# A minibinder against a putative anti-sigma factor antagonist

The surface covered by the binder was a largely helical patch on a putative anti-sigma factor antagonist from Magnetospira sp., where leucine, isoleucine, valine and alanine lay beside arginines. An 82-residue minibinder met it with its first two helices. All structures and binding effects were computed rather than measured.

Target sequence: MDLQHSPTLRKILLGGLESGRHVVVDLGGVSLVDSSALAAFVEAYQKAQTTKKEFILGDAQAPVWRIISLARLDRVLPLYSDPKTMAERLESGLTSV

Starting binder: PDWPGILIRFKIEAAGRIERLRRRGLFRDERELERVEREYDRRADRIERAIENGESDEEIERLFEEFERVIDRFERRLERRA

This is the structural model for those sequences.
């Protein structure tokens, strides 16, 4: 699955966080992302910090992971191997993409 | 301009271009890929430091243009060889 609708993705992620929900993105089914999708993830993570919500991103396939690692975004986007377990521990309004 | 945000977006796009070349099998071996990744890192670090040091907008723009030219050169060279 490719994430190619970055303006819509950005609105969903930020909308979820602004409405007071934690956001979980499971990348397990995603084989390709473009720079707009990754930029949206960075923006969502930064928004989560300011709204004191969690933005959980994980289970990235190798091609996506290589881009994140080369761009040195693994420190900006904490990636989890088990995003569902992390989401369950939060126990509140979740937005999944 | 929002230089830190611009740098993040540029790095993602440049990394994606390198990954596309790798997925197409255009690198001769891991050493060639590592050389390209090191040049990517050097150029990205230089721009980051320029932003942190408060260098002029004109100088930061020049550094981005140089980085773009380097990535474009890698693409042209590797694609020509394919």
């Amino acid at each position: 699955m490719d994430l190619q609708h970055s303006p819509t993705l950005r609105k969903i992620l930020l909308g979820g966080l602004e409405s007071g929900r934690h956001v979980v993105v499971d990348l397990g089914g995603v084989s390709l992302v473009d720079s707009s999708a990754l930029a949206a993830f960075v923006e969502a993570y930064q928004k989560a910090q300011t709204t004191k919500k969690e933005f959980i991103l994980g289970d990235a396939q190798a091609p996506v992971w290589r881009i994140i690692s080369l761009a040195r975004l693994d420190r900006v986007l904490p990636l989890y191997s088990d995003p569902k377990t992390m989401a369950e521990r939060l126990e509140s309004g979740l937005t999944s993409v | 301009p929002d230089w830190p945000g611009i740098l993040i977006r540029f790095k993602i796009e440049a990394a994606g271009r390198i990954e596309r070349l790798r997925r197409r099998g255009l690198f001769r071996d891991e050493r060639e890929l590592e050389r390209v990744e090191r040049e990517y890192d050097r150029r990205a670090d230089r721009i980051e430091r320029a932003i942190e040091n408060g260098e002029s907008d004109e100088e930061i723009e020049r550094l981005f243009e140089e980085f773009e030219r380097v990535i474009d050169r890698f693409e042209r060279r590797l694609e020509r060889r394919a």

Binder helix 1 laid I8, I12, A15 and I18 across target L38, V42, I67, L70 and L73, while helix 2 approached target L70, A71 and R72. Every edit was made in the binder, on the best design so far.

## Helix 1 and the hydrophobic patch

The first design changed E to R at position 13, E to N at position 19 and Y to F at position 40. E13 had hydrogen-bonded to target S35, E19 had touched target R66 and I67, and Y40 had covered target L70 and A71. It ranked far worse than the start. No reliable pose emerged, leaving no contacts to explain the loss.

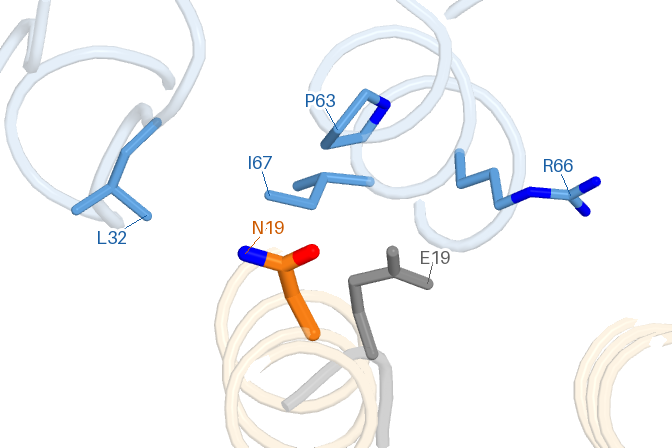
E to N at position 19, old side chain gray and new orange, with target L32, P63, R66 and I67 in blue. Only one of the repeated predictions is pictured each time, with dashes for its possible hydrogen bonds; only those that persist from model to model count as bonds in the text.

The next combined I to L at position 18 with R to A at position 22. I18 had rested on target L70, and R22 against the like-charged target R66. The calculation strongly disfavored the pair and could not place the binder with confidence. Any relief of charge repulsion was apparently outweighed.

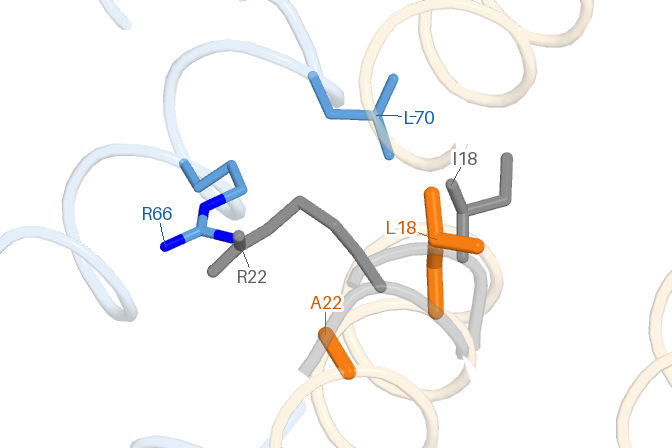
R to A at position 22 and I to L at position 18, with target R66 and L70.

Another design changed E to Y at position 13, E to W at position 19 and Y to F at position 40, again replacing the partners of target S35, R66, I67, L70 and A71. The predicted effect was strongly negative. The pose was uncertain, and no single edit could be blamed.

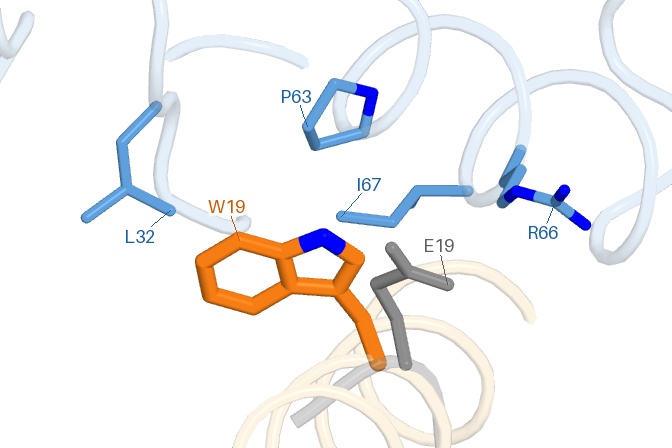
E to W at position 19, overlaid on the earlier design's pose, with target L32, P63, R66 and I67.

## Polar contacts around the patch

A single edit, D to Q at position 41, replaced a helix 2 residue that had formed a salt bridge with target R72. The modelled interface improved, and the edit was kept. Q41 lay against R72 and hydrogen-bonded both to it and to the backbone of target L70. Glutamine is longer than aspartate and can donate hydrogen bonds, which probably let it serve both partners.

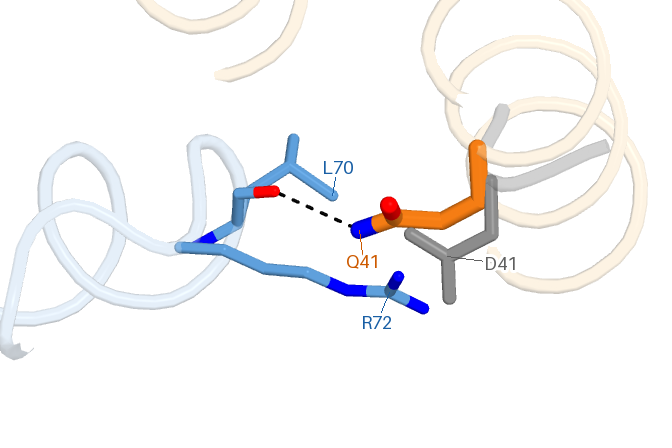
D to Q at position 41, with target L70 and R72.

E to H at position 13 and Y to V at position 40 followed. E13 had touched target S35, and Y40 target L70 and A71. This design ranked far worse, with no dependable pose to show why.

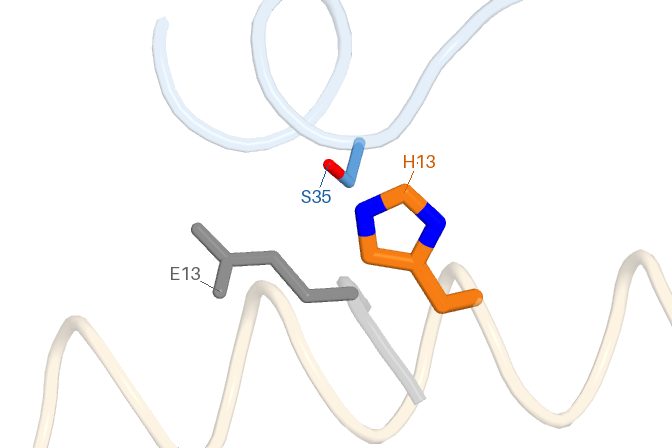
E to H at position 13, with target S35.

R to H at position 23 came with Q to W at position 41. R23 had grazed target L32 and P63, while Q41 had bonded to target L70 and R72. The ranking was essentially unchanged, and neither edit was kept. H23 made no lasting contact; W41 retained the L70 backbone bond and leaned on L70 and R72. Added packing may have offset the lost hydrogen bond to R72.

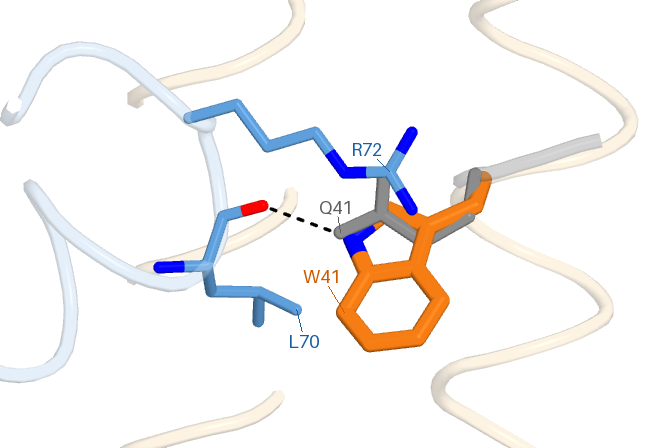
Q to W at position 41, with target L70 and R72.

R to D at position 22, beside target R66, was paired with Q to N at position 41, the partner of target L70 and R72. The modelled interface deteriorated. D22 gained a salt bridge with R66, but binder E19 lost its own. N41 held R72 yet missed the L70 backbone, plausibly because it was too short.

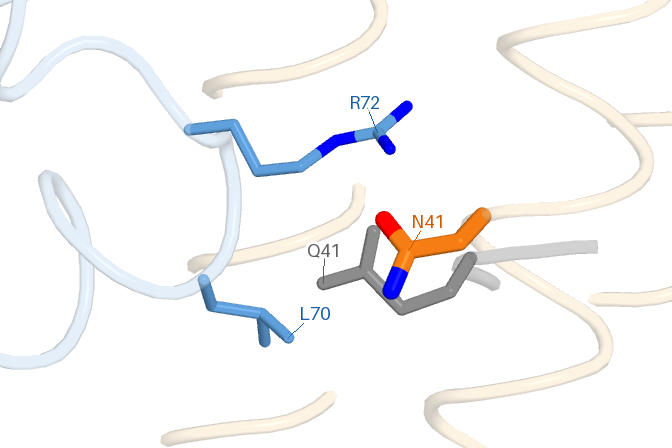
Q to N at position 41, with target L70 and R72.

## Around target L70 and R72

The next design changed K to Y at position 11 and G to L at position 16. K11 had touched target A71 and hydrogen-bonded to its backbone; G16 had just reached target I67. The calculation favored the pair, and both were carried forward. Y11 lay against target A71 and R72, and L16 against target D34, S35, L38 and I67. Binder Y40 took over the L70 backbone bond from Q41, which gained a backbone hydrogen bond with R72, while binder E19 lost its R66 bridge and E37 its L70 contact. Broader packing may have helped, but neither edit was tested alone.

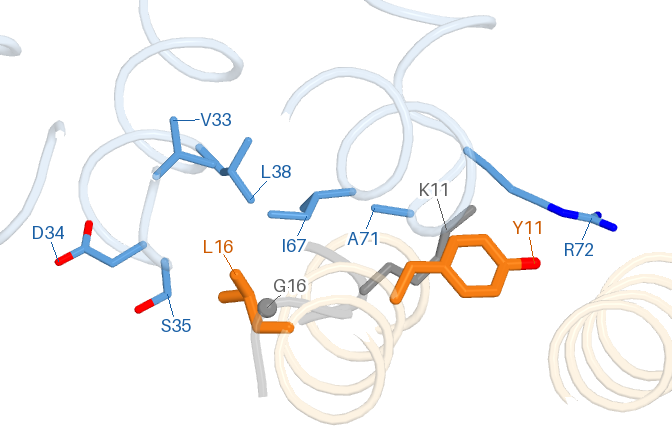
G to L at position 16 and K to Y at position 11, with target D34, S35, L38, I67, A71 and R72.

D to Q at position 45 altered another salt-bridge partner of target R72. The design ranked worse. Q45 only brushed R72, and binder Q41 lost its backbone bond with that arginine. The exchange that had suited position 41 thus seemed to remove a useful charge here.

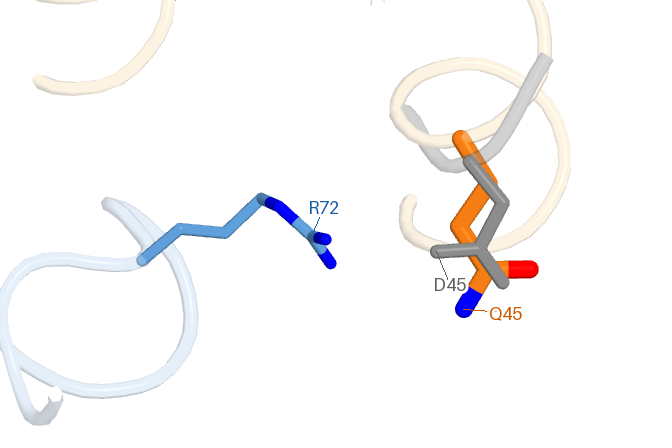
D to Q at position 45, with target R72.

Y to H at position 40 accompanied V to F at position 70. Y40 had covered target L70 and bonded to its backbone; binder V70, in helix 3, had no persistent target contact. The predicted effect was negative. H40 kept both interactions and F70 stayed off the target, while binder E37 regained L70 and Q41 lost its backbone bond with target R72. These shifts did not clearly explain the result.

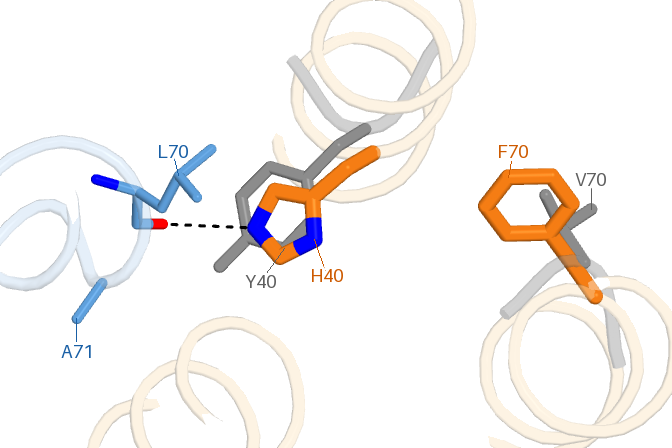
Y to H at position 40 and V to F at position 70, with target L70 and A71.

## The target helix bearing R66, I67 and L70

Three edits came together: G to M at position 5, A to M at position 14 and E to A at position 19. Of the old residues, only E19 had a steady partner, target I67. The design ranked better and became the best so far. A19 still touched I67, M5 skimmed target Q46, and M14 had no regular target contact. Binder L33 now met target R66, and E37 target L70. Alanine may have suited the nonpolar I67, and replacing glycine may have steadied the helix, but the contributions could not be separated.

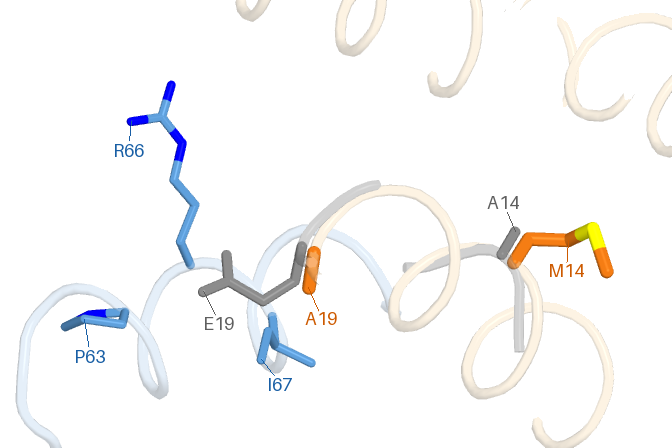
E to A at position 19 and A to M at position 14, with target P63, R66 and I67.

R to Y at position 23 was combined with E to S at position 37. R23 had rested on target L32; E37 had bridged to target R66 and touched L70. The modelled interface deteriorated sharply. Y23 found no stable partner, S37 scarcely reached L70, and binder E30 and L33 also lost hold of R66. The collapse of contacts around that arginine was a likely cause.

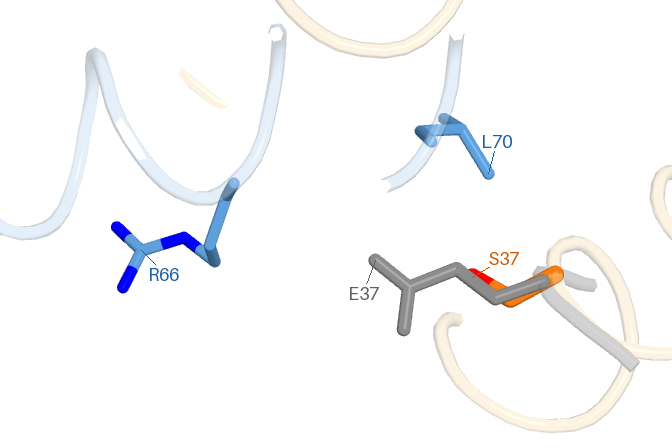
E to S at position 37, with target R66 and L70.

Next came I to V at position 18, which had pressed on target L70, and A to V at position 44, which had grazed target R72. The pair was strongly disfavored by the calculation. Without a trustworthy pose, lost packing could not be distinguished from new crowding.

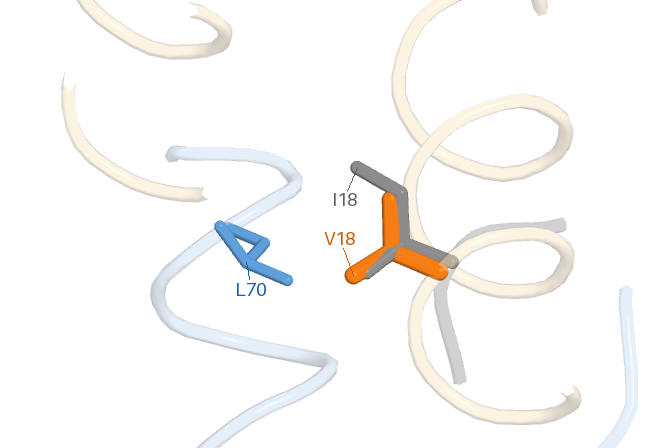
I to V at position 18, with target L70.

L to G at position 16 was joined by D to S at position 29. L16 had covered target D34, S35, L38 and I67; D29, in a loop, had no steady target partner. The predicted effect was positive, and both edits were kept. G16 only brushed S35, S29 remained unengaged, and binder R22 no longer pressed on target R66. The contacts did not readily explain the gain, but leucine's extensive packing was evidently dispensable.

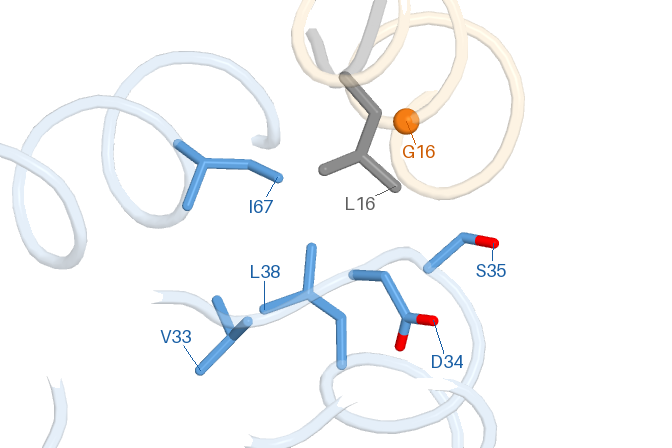
L to G at position 16, with target D34, S35, L38 and I67.

Another design changed E to R at position 30 and Y to L at position 40. E30 had formed a salt bridge with target R66, and Y40 had touched and hydrogen-bonded to target L70. It ranked far worse. R30 brought positive charge near R66, binder L33 lost that contact, and L40 disengaged, although binder Q41 picked up the L70 backbone bond. Repulsion and lost packing probably both contributed.

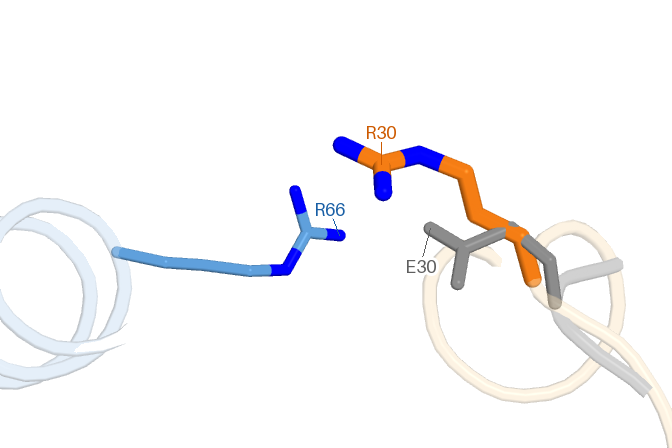
E to R at position 30, with target R66.

M to L at position 5 came with E to D at position 37. M5 had lightly touched target Q46, and E37 had bridged to target R66 while resting on L70. The calculation disfavored this design. Both new residues kept those contacts, binder I12 gained target A39, and the L70 backbone bond passed from binder Y40 to Q41. The shorter acid may have shifted helix 2, though the contacts offered no clear cause.

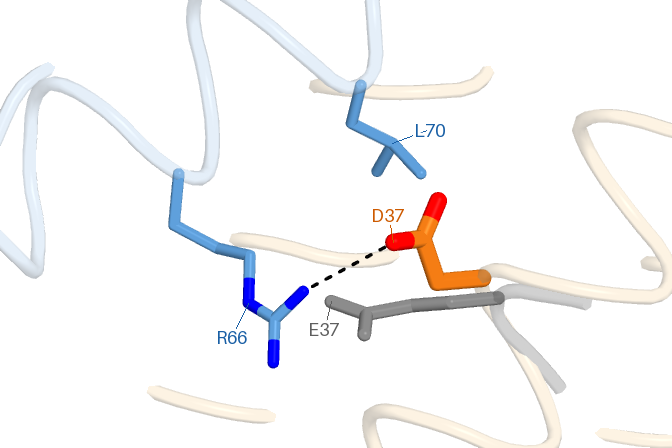
E to D at position 37, with target R66 and L70.

## The interface as a whole

The overall best was the design that restored G16 and introduced S29. It also carried M5, Y11, M14, A19 and Q41, and ranked far better than the start, with a confidently predicted interface.

Final binder: PDWPMILIRFYIEMAGRIARLRRRGLFRSERELERVEREYQRRADRIERAIENGESDEEIERLFEEFERVIDRFERRLERRA

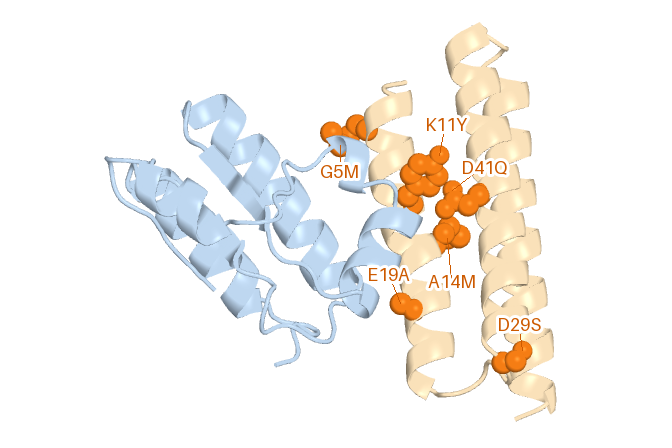
The final complex, target pale blue and binder pale orange, with side chains that differ from the start as orange spheres.

The predictions favored a binder with a nonpolar face on helix 1: I8 on target V42, I12 on target L38 and L73, A15 and I18 on target L70, a small A19 on target I67, and aromatic Y11 beside target A71 and R72. On helix 2, they favored tyrosine at position 40 to cover L70 and bond to its backbone, and glutamine at position 41 to hydrogen-bond to R72. Acids met the target's arginines, with binder E30 and E37 at R66, D45 at R72, and E48 at R72 and R75.

Designs that neutralized, reversed or shortened the acids at positions 30, 37 or 45 were disfavored, as was every design replacing binder E13, I18 or Y40. Of these, only position 45 was edited alone, so the case for keeping its negative charge was the most direct.